# Mutating a nanobody against 6,7-dimethyl-8-ribityllumazine synthase

The target is 6,7-dimethyl-8-ribityllumazine synthase from Gammaproteobacteria.

Target sequence: MSKPNIILVVSMFHETIATSLESSAKKYLKFMINDKYEPKIYHVASEVEIPLACQRIFKKDHPDAIVALGSVIKGETDHYDYVCRMVSQGCMQVSLQANKPIGFGILTTHTKQQALARISEENDKAVETVDTILDFLNKIP

Starting nanobody, numbered sequentially along the chain: EVQLVESGGGLVQAGGSLRLSCVASGITLYRRGMAWYRQPPGNERDWVATIGYSVTNYADSVKGRFTVSRDNAKNTLYLQMNSLEPEDTATYYCWDYNKEIWGQGTLVTVSS

This is the structural model for those sequences.
Amino acid sequence: MSKPNIILVVSMFHETIATSLESSAKKYLKFMINDKYEPKIYHVASEVEIPLACQRIFKKDHPDAIVALGSVIKGETDHYDYVCRMVSQGCMQVSLQANKPIGFGILTTHTKQQALARISEENDKAVETVDTILDFLNKIP
Amino acid sequence: EVQLVESGGGLVQAGGSLRLSCVASGITLYRRGMAWYRQPPGNERDWVATIGYSVTNYADSVKGRFTVSRDNAKNTLYLQMNSLEPEDTATYYCWDYNKEIWGQGTLVTVSS
């Protein structure tokens, strides 16, 4: 497989979780591609900004794929459901419009502890998402 | 308890072939990042090959001669080594990305 151009789009709303996901994605890309691989990385303030950021990045940088990283943790209101729908449906629409995959590495959990469990060594969402994207590009180029 | 056990090493003449196995227990190898490394006598451990879900990558020195593969039913990682050269002489280790665990290694000796 030729060297894919993968861009990371990271929501920094939950900074500790975001930093962990970003670090894991970078490390796994180096493991899978080569130790000198450096993905371009964009930071956005919140998850709702991710779909438009992806759209602009596809048009500007022309990557083979984007891996979107972040977390949405349920609050006391219905805001959680709106944010989850906006980011998931938005990423799907942008991906289809660009005819390029967006890896959905955005955690959607009811508690912070659930999100922390998804960034552990055995259950790292970023690793899973990166591998899934590489697998897709390999199988359906 | 997670264990990786390599086997299939031995003495082979240059130009020959060997297939190494790495049997995993305590983890399932399905859709898991794994790698093969080797340590030539008196040298540091060198990367040989990597496998993710389906994507593979190889060190330049083995590209075209070595093939990494996975048999999910047997929970086993393989390294097929063809056109072996004396420089391939080393102890070969499998490595799991998630646990960062090594096997005990299997010795491959390639005679001229």

Every structure and binding outcome here is a computer prediction, not a measurement.

## Round 1: Gly52Phe

Gly52Phe is predicted to be severely damaging. The nanobody's Gly52, in CDR2, lies just within reach of the target's Tyr28, Met32 and Asp131, and with phenylalanine there no reliable binding pose emerges. There is probably no room for a ring, and the starting design remains the incumbent.

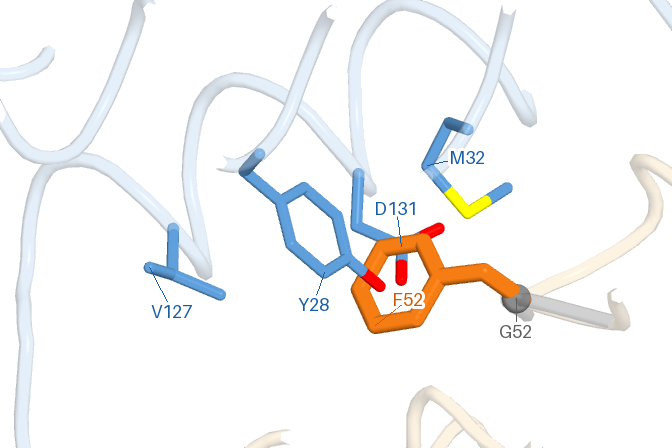
Gly52Phe laid onto the earlier pose near target Tyr28, Met32 and Asp131, with the old side chain gray, the new one orange and target residues blue. Throughout, dashed lines are the polar contacts of just the one model drawn; only those that persist from model to model count as bonds in the text.

## Round 2: Met34Thr + Gly52Ser + Tyr97Ile + Glu100Gln

Computed binding goes down sharply with these four mutations, and they are dropped. In the incumbent's CDR3, Tyr97 lies against target Lys27, Tyr28 and Phe31, and Glu100 forms a salt bridge with Lys27. Met34 and Gly52 make only marginal contact. The variant cannot be placed with confidence, and no single mutation can be blamed.

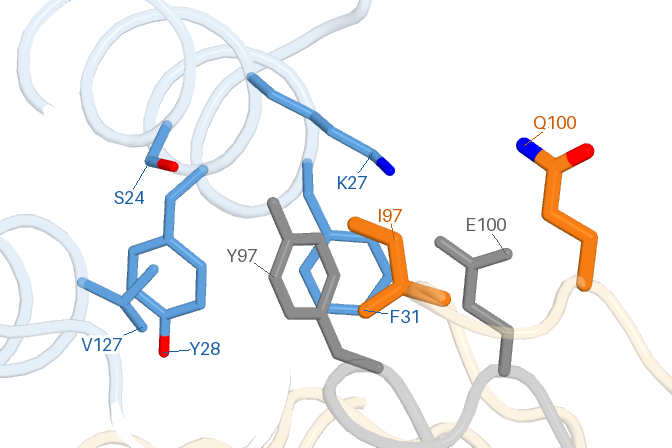
Tyr97Ile and Glu100Gln with target Lys27, Tyr28 and Phe31.

## Round 3: Thr50Gly

Thr50Gly is expected to hurt, so threonine stays. This CDR2 side chain rests on the target's Phe31 and Met32, whereas glycine only grazes Met32. Binder Ser54 and Asn57 also lose hydrogen bonds, and new ones elsewhere in the loop apparently do not make up for uncovering this hydrophobic patch.

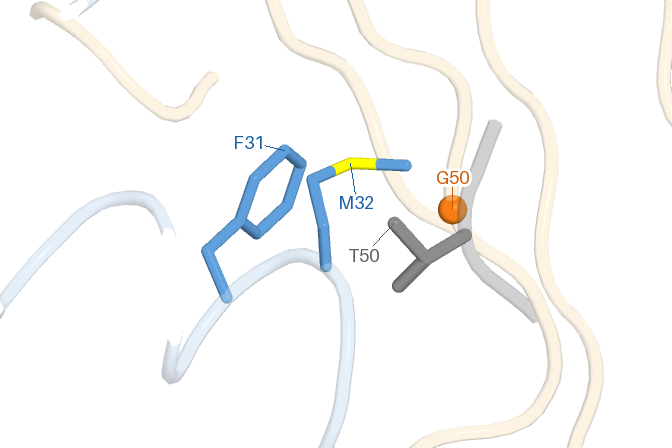
Thr50Gly with target Phe31 and Met32.

## Round 4: Glu100Lys

Glu100Lys is predicted to be advantageous and gives a new incumbent. The salt bridge to target Lys27 disappears, as does the one from binder Lys99 to target Glu122, and the new lysine only brushes Glu121. The contacts do not explain the gain, though a positive charge may suit the acidic Glu121–Glu122 loop better than a negative one.

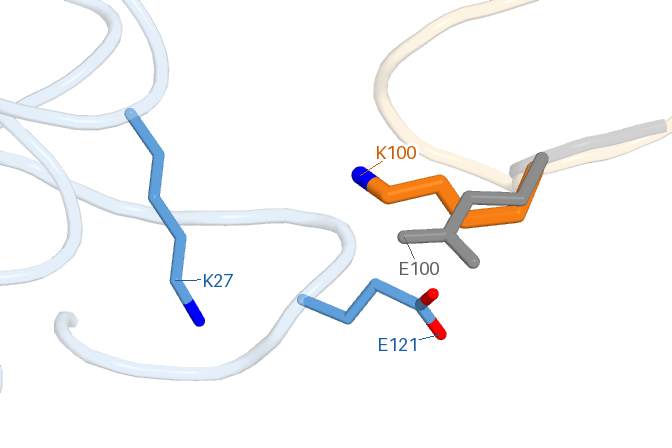
Glu100Lys with target Lys27 and Glu121.

## Round 5: Met34Leu + Asn98Asp + Lys99Arg + Lys100Asp

This combination is expected to hurt badly and is discarded. Arg99 gains a salt bridge to target Glu121, but Asp98 puts a negative charge beside that same glutamate, and Asp100 has no lasting contact. Leu34, like the methionine before it, hardly reaches Phe31. Charge repulsion is a plausible cause, but it is not tested alone.

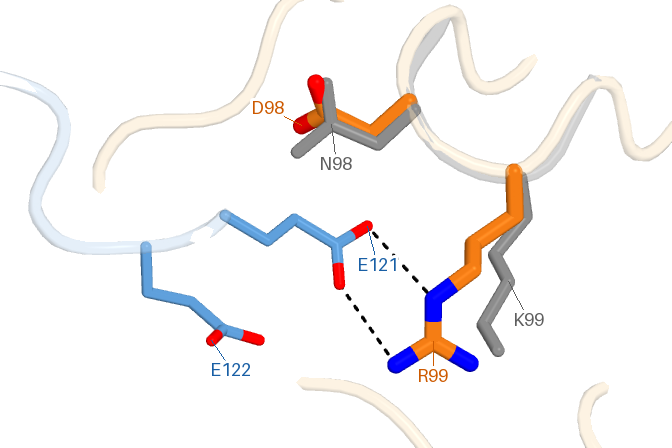
Asn98Asp and Lys99Arg near target Glu121 and Glu122, with the old binder laid onto the new pose.

## Round 6: Tyr53Arg

Tyr53Arg is predicted to be tolerated, with no real gain, and the incumbent stands. Arginine keeps this CDR2 position's backbone hydrogen bond to target Asp131 and its contact with Asp135, adding a salt bridge to Asp131 and a hydrogen bond to Thr132. The cost of pulling charged groups out of water may cancel the benefit.

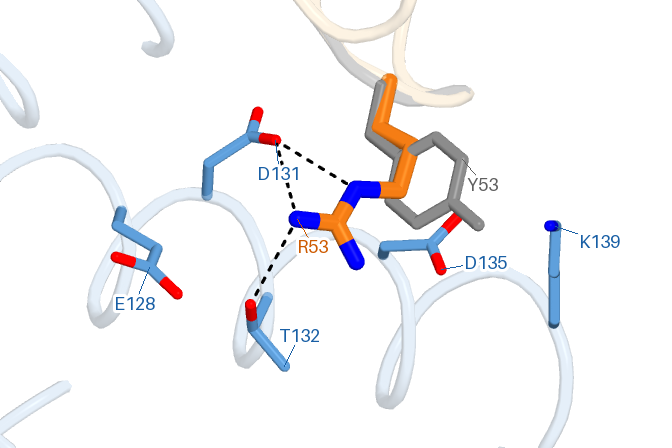
Tyr53Arg with target Asp131, Thr132 and Asp135.

## Round 7: Gly33Thr

With Gly33Thr, computed binding goes down steeply, so glycine is retained. This CDR1 residue sits at the edge of contact with target Tyr28 and Phe31. Threonine presses against both and hydrogen-bonds to Tyr28, but binder Ala35 loses its hold on Phe31. A branched side chain may be too large here, wedging the surfaces apart.

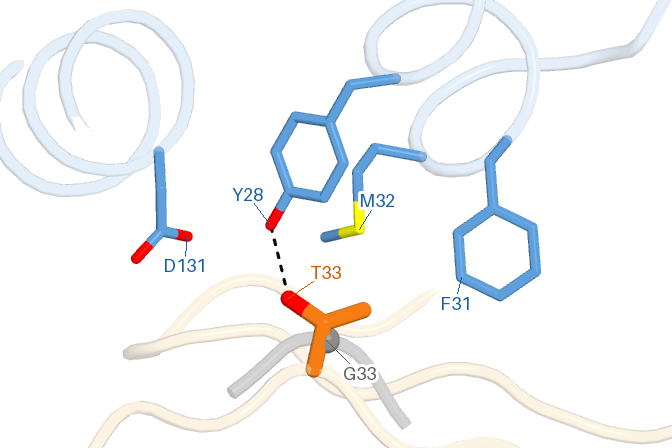
Gly33Thr with target Tyr28 and Phe31.

## Round 8: Arg32Asn + Ser54Arg + Asn57Phe + Asn98Ile

Together these mutations are predicted to be very damaging, and the incumbent is unchanged. Asn32 gives up the CDR1 salt bridge to target Glu122, and Arg54 trades serine's hydrogen bond to Asp135 for bonds to Asp131 and Thr132. Phe57 reaches Met1, Met32 and Leu134, while nonpolar Ile98 lies against Glu121 and Glu122. Their separate effects cannot be untangled from this variant.

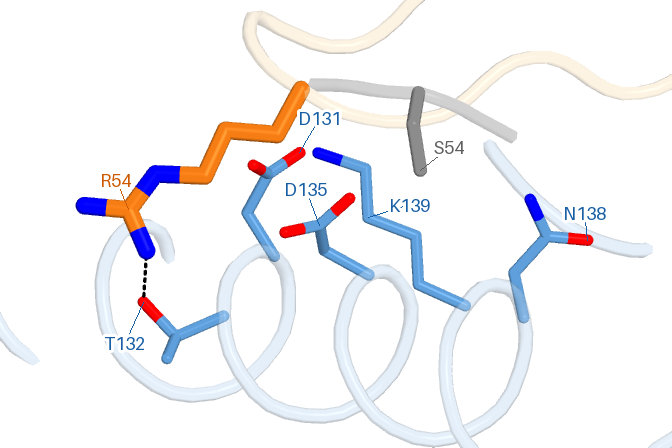
Ser54Arg with target Asp131, Thr132 and Asp135.

## Round 9: Asn57Ile

Asn57Ile is expected to hurt a great deal and is not kept. The asparagine in CDR2 hydrogen-bonds to the backbone of target Ile33. Isoleucine cannot make that bond and offers only contact with Met32, apparently too little in exchange.

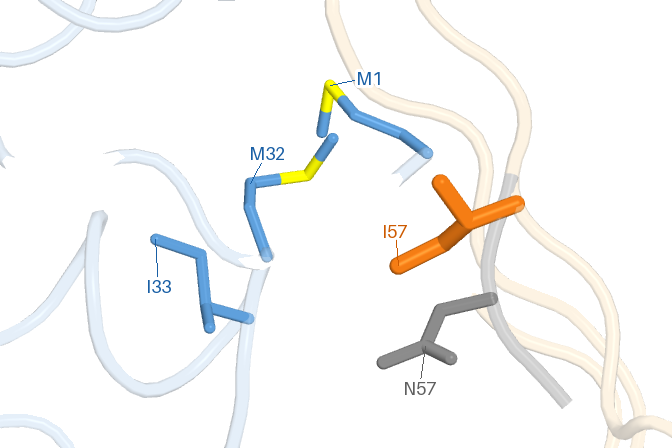
Asn57Ile with target Met1, Met32 and Ile33.

## Round 10: Asn57Phe

Computed binding goes up with Asn57Phe, which joins Lys100 in the incumbent. The hydrogen bond to Ile33 is lost again, but the ring spans target Met1, Pro4, Met32 and Ile33, and binder Thr50 gains a hydrogen bond to the Phe31 backbone. Set beside isoleucine, this suggests that a hydrophobic residue pays here only if it is broad enough to cover the patch. It also shows that round 8 concealed a mutation that is favorable alone.

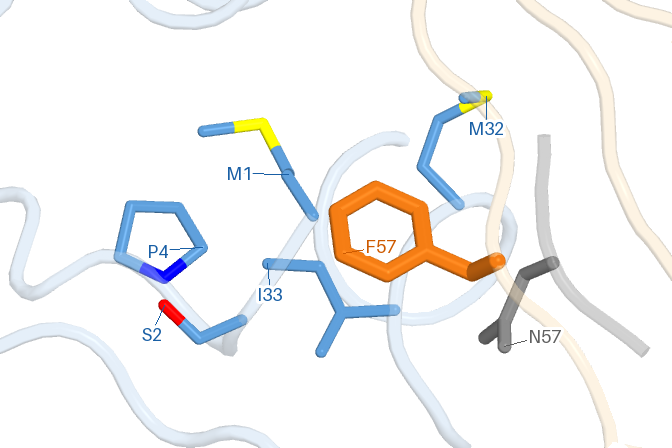
Asn57Phe with target Met1, Pro4, Met32 and Ile33.

## Round 11: Asn98Arg

Asn98Arg leaves computed binding about level and is not adopted. Like asparagine, arginine only skirts target Glu121 and Glu122, forming no salt bridge with either. Simply adding positive charge to CDR3 does not seem to be enough.

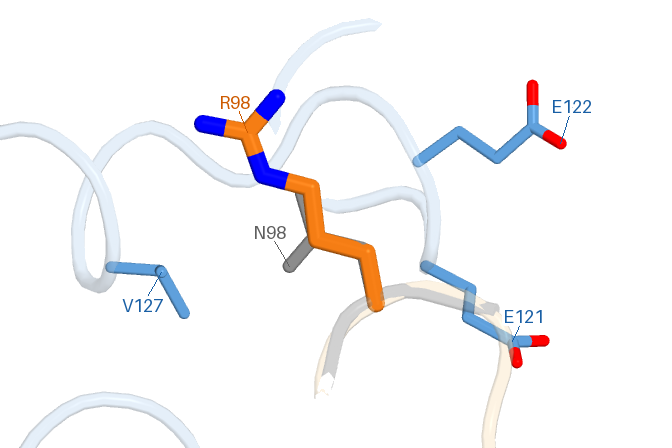
Asn98Arg with target Glu121 and Glu122.

## Round 12: Arg31Ser + Ile51Trp + Tyr53Arg + Lys100Glu

A large drop in computed binding rules this set out. Position 31 has no stable target contact before or after, and Trp51 touches Met32 as lightly as isoleucine does. Arg53 pairs with Asp131, while Glu100 regains Lys27 but sits near the like-charged Glu121. Undoing round 4 probably contributes, although the effects are not separated.

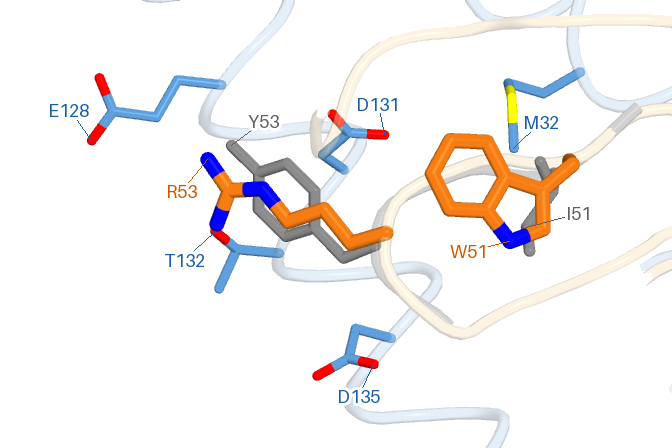
Tyr53Arg and Ile51Trp with target Met32, Asp131, Thr132 and Asp135.

## Round 13: Phe57Val

Phe57Val is predicted to be highly damaging, so phenylalanine stays. Valine loses target Met1 and Pro4 and scarcely reaches Met32 and Ile33. As with isoleucine, a short branched side chain seems to supply neither asparagine's hydrogen bond nor the ring's coverage.

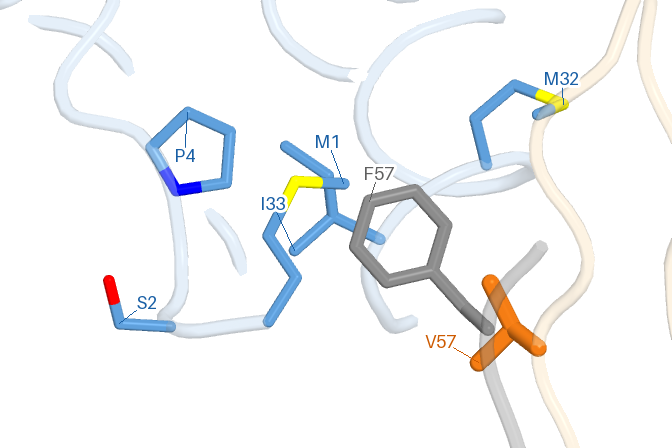
Phe57Val with target Met1, Pro4, Met32 and Ile33.

## Round 14: Thr50Asn + Tyr53Asn + Phe57Gly + Tyr97Asn

These mutations are expected to hurt severely and are rejected. Asn53 adds hydrogen bonds to target Tyr28 and Asp131, but Asn50 lets go of Met32, Asn97 lets go of Tyr28, and Gly57 holds nothing steadily. Binder Trp95 also leaves Phe31. The combined loss of hydrophobic contact probably outweighs the polar gains.

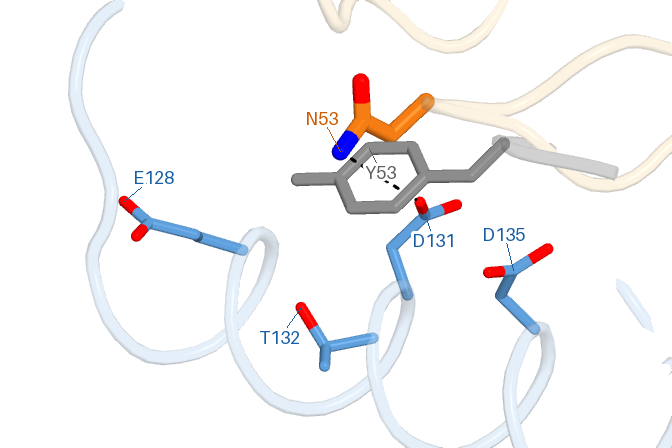
Tyr53Asn with target Asp131, Thr132 and Asp135.

## Round 15: Arg32Lys

Computed binding goes down with Arg32Lys, and arginine is kept. Lysine has the same charge but does not maintain the salt bridge to target Glu122, which binder Lys99 picks up instead. Tyr53 also loses side-chain contact with Asp131 and Thr132. Arginine's reach and forked tip may matter in this setting.

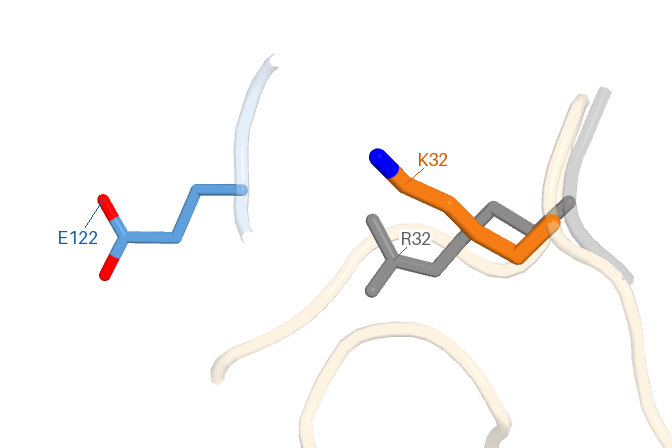
Arg32Lys with target Glu122.

## Round 16: Gly52Leu + Tyr53Gly + Phe57Leu + Tyr97Phe

The prediction for this group is strongly damaging, and the incumbent holds. The mutations remove the rings facing target Asp131 and Met1, strip the hydroxyl from Tyr97 and add bulk at position 52. No dependable pose results, as with every replacement of Gly52 tried, though only Gly52Phe is tested alone.

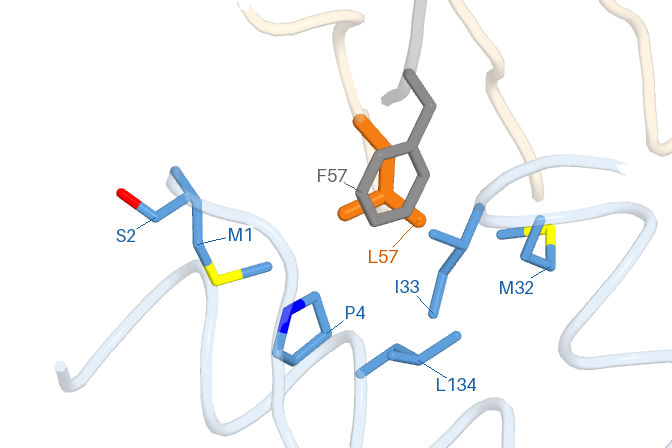
Phe57Leu with target Met1, Pro4, Met32 and Ile33.

## Round 17: Tyr30Asp + Gly33Ala + Tyr53Arg + Val55Tyr

This combination is expected to help and becomes the incumbent. In CDR2, Tyr55 keeps valine's contacts with target Met1, Leu134 and Asn138, extends to Met32 and Asp135, and hydrogen-bonds to Tyr28 and Asp131. Arg53 forms salt bridges with both Asp131 and Asp135. In CDR1, Ala33 settles against Tyr28 without the loss of Ala35's contact seen with threonine, while position 30 remains off the interface. Binder Lys99 replaces Arg32 as the partner of Glu122.

Tyr55 is an attractive explanation, since its ring and hydroxyl suit this mixed nonpolar and polar surface and Tyr53Arg alone is neutral in round 6. Still, the credit belongs to the set.

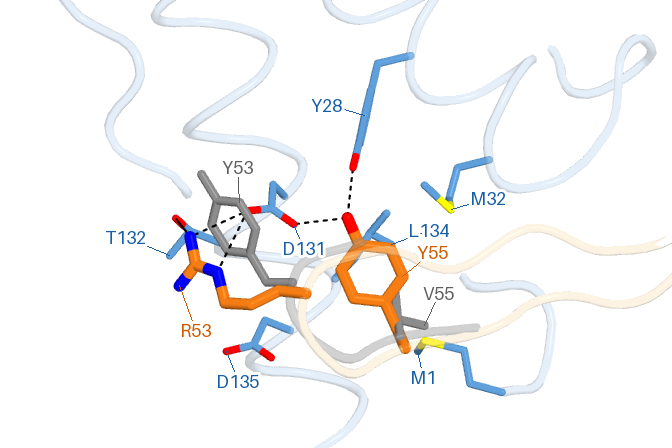
Val55Tyr and Tyr53Arg with target Tyr28, Met32, Asp131 and Asp135.

## Round 18: Tyr97Leu

Tyr97Leu is predicted to be damaging, so tyrosine remains. Leucine still lies against target Tyr28 and Phe31 but cannot hydrogen-bond to the Tyr28 backbone. New contacts from framework Trp47 to target Ile33 and Asn34 do not appear to compensate. Both the ring and its hydroxyl may contribute.

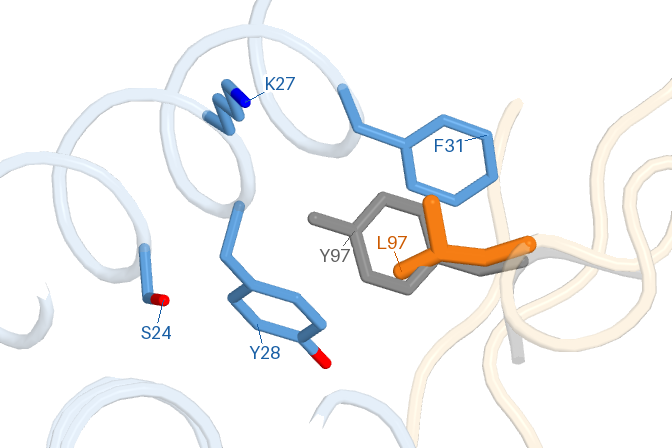
Tyr97Leu with target Tyr28 and Phe31.

## What the predictions favor against this target

The best design is the round 17 incumbent, carrying Tyr30Asp + Gly33Ala + Tyr53Arg + Val55Tyr + Asn57Phe + Glu100Lys. Its computed binding is far better than that of the starting nanobody, and its interface is modelled with confidence.

Final sequence: EVQLVESGGGLVQAGGSLRLSCVASGITLDRRAMAWYRQPPGNERDWVATIGRSYTFYADSVKGRFTVSRDNAKNTLYLQMNSLEPEDTATYYCWDYNKKIWGQGTLVTVSS

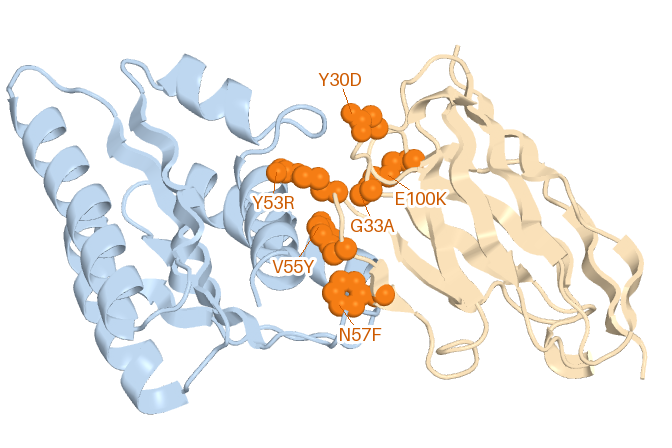
The final complex, with the target pale blue, the binder pale orange and side chains that differ from the start as orange spheres.

The predictions favor thorough coverage of the target's helical Tyr28, Phe31 and Met32, supplied by binder Ala33, Ala35, Thr50, Trp95 and Tyr97. They prefer a broad aromatic ring at binder position 57 for the patch around target Met1, Pro4 and Ile33. The helix carrying Asp131, Asp135 and Asn138 is matched by salt bridges from binder Arg53, hydrogen bonds from Ser54 and the ring and hydroxyl of Tyr55, although Arg53 and Tyr55 show a benefit only within a group. Near target Glu121 and Glu122, the best design presents Lys99 and Lys100, and arginine does better than lysine at binder position 32 where tested.

The predictions argue against replacing binder Gly52, enlarging position 33 to threonine, removing the side chains of Thr50 or Tyr97, using short branched residues at 57, or placing acidic CDR3 residues near target Glu121. Extra salt bridges and hydrogen bonds do not reliably raise computed binding, and seem to count for little when the hydrophobic fit suffers.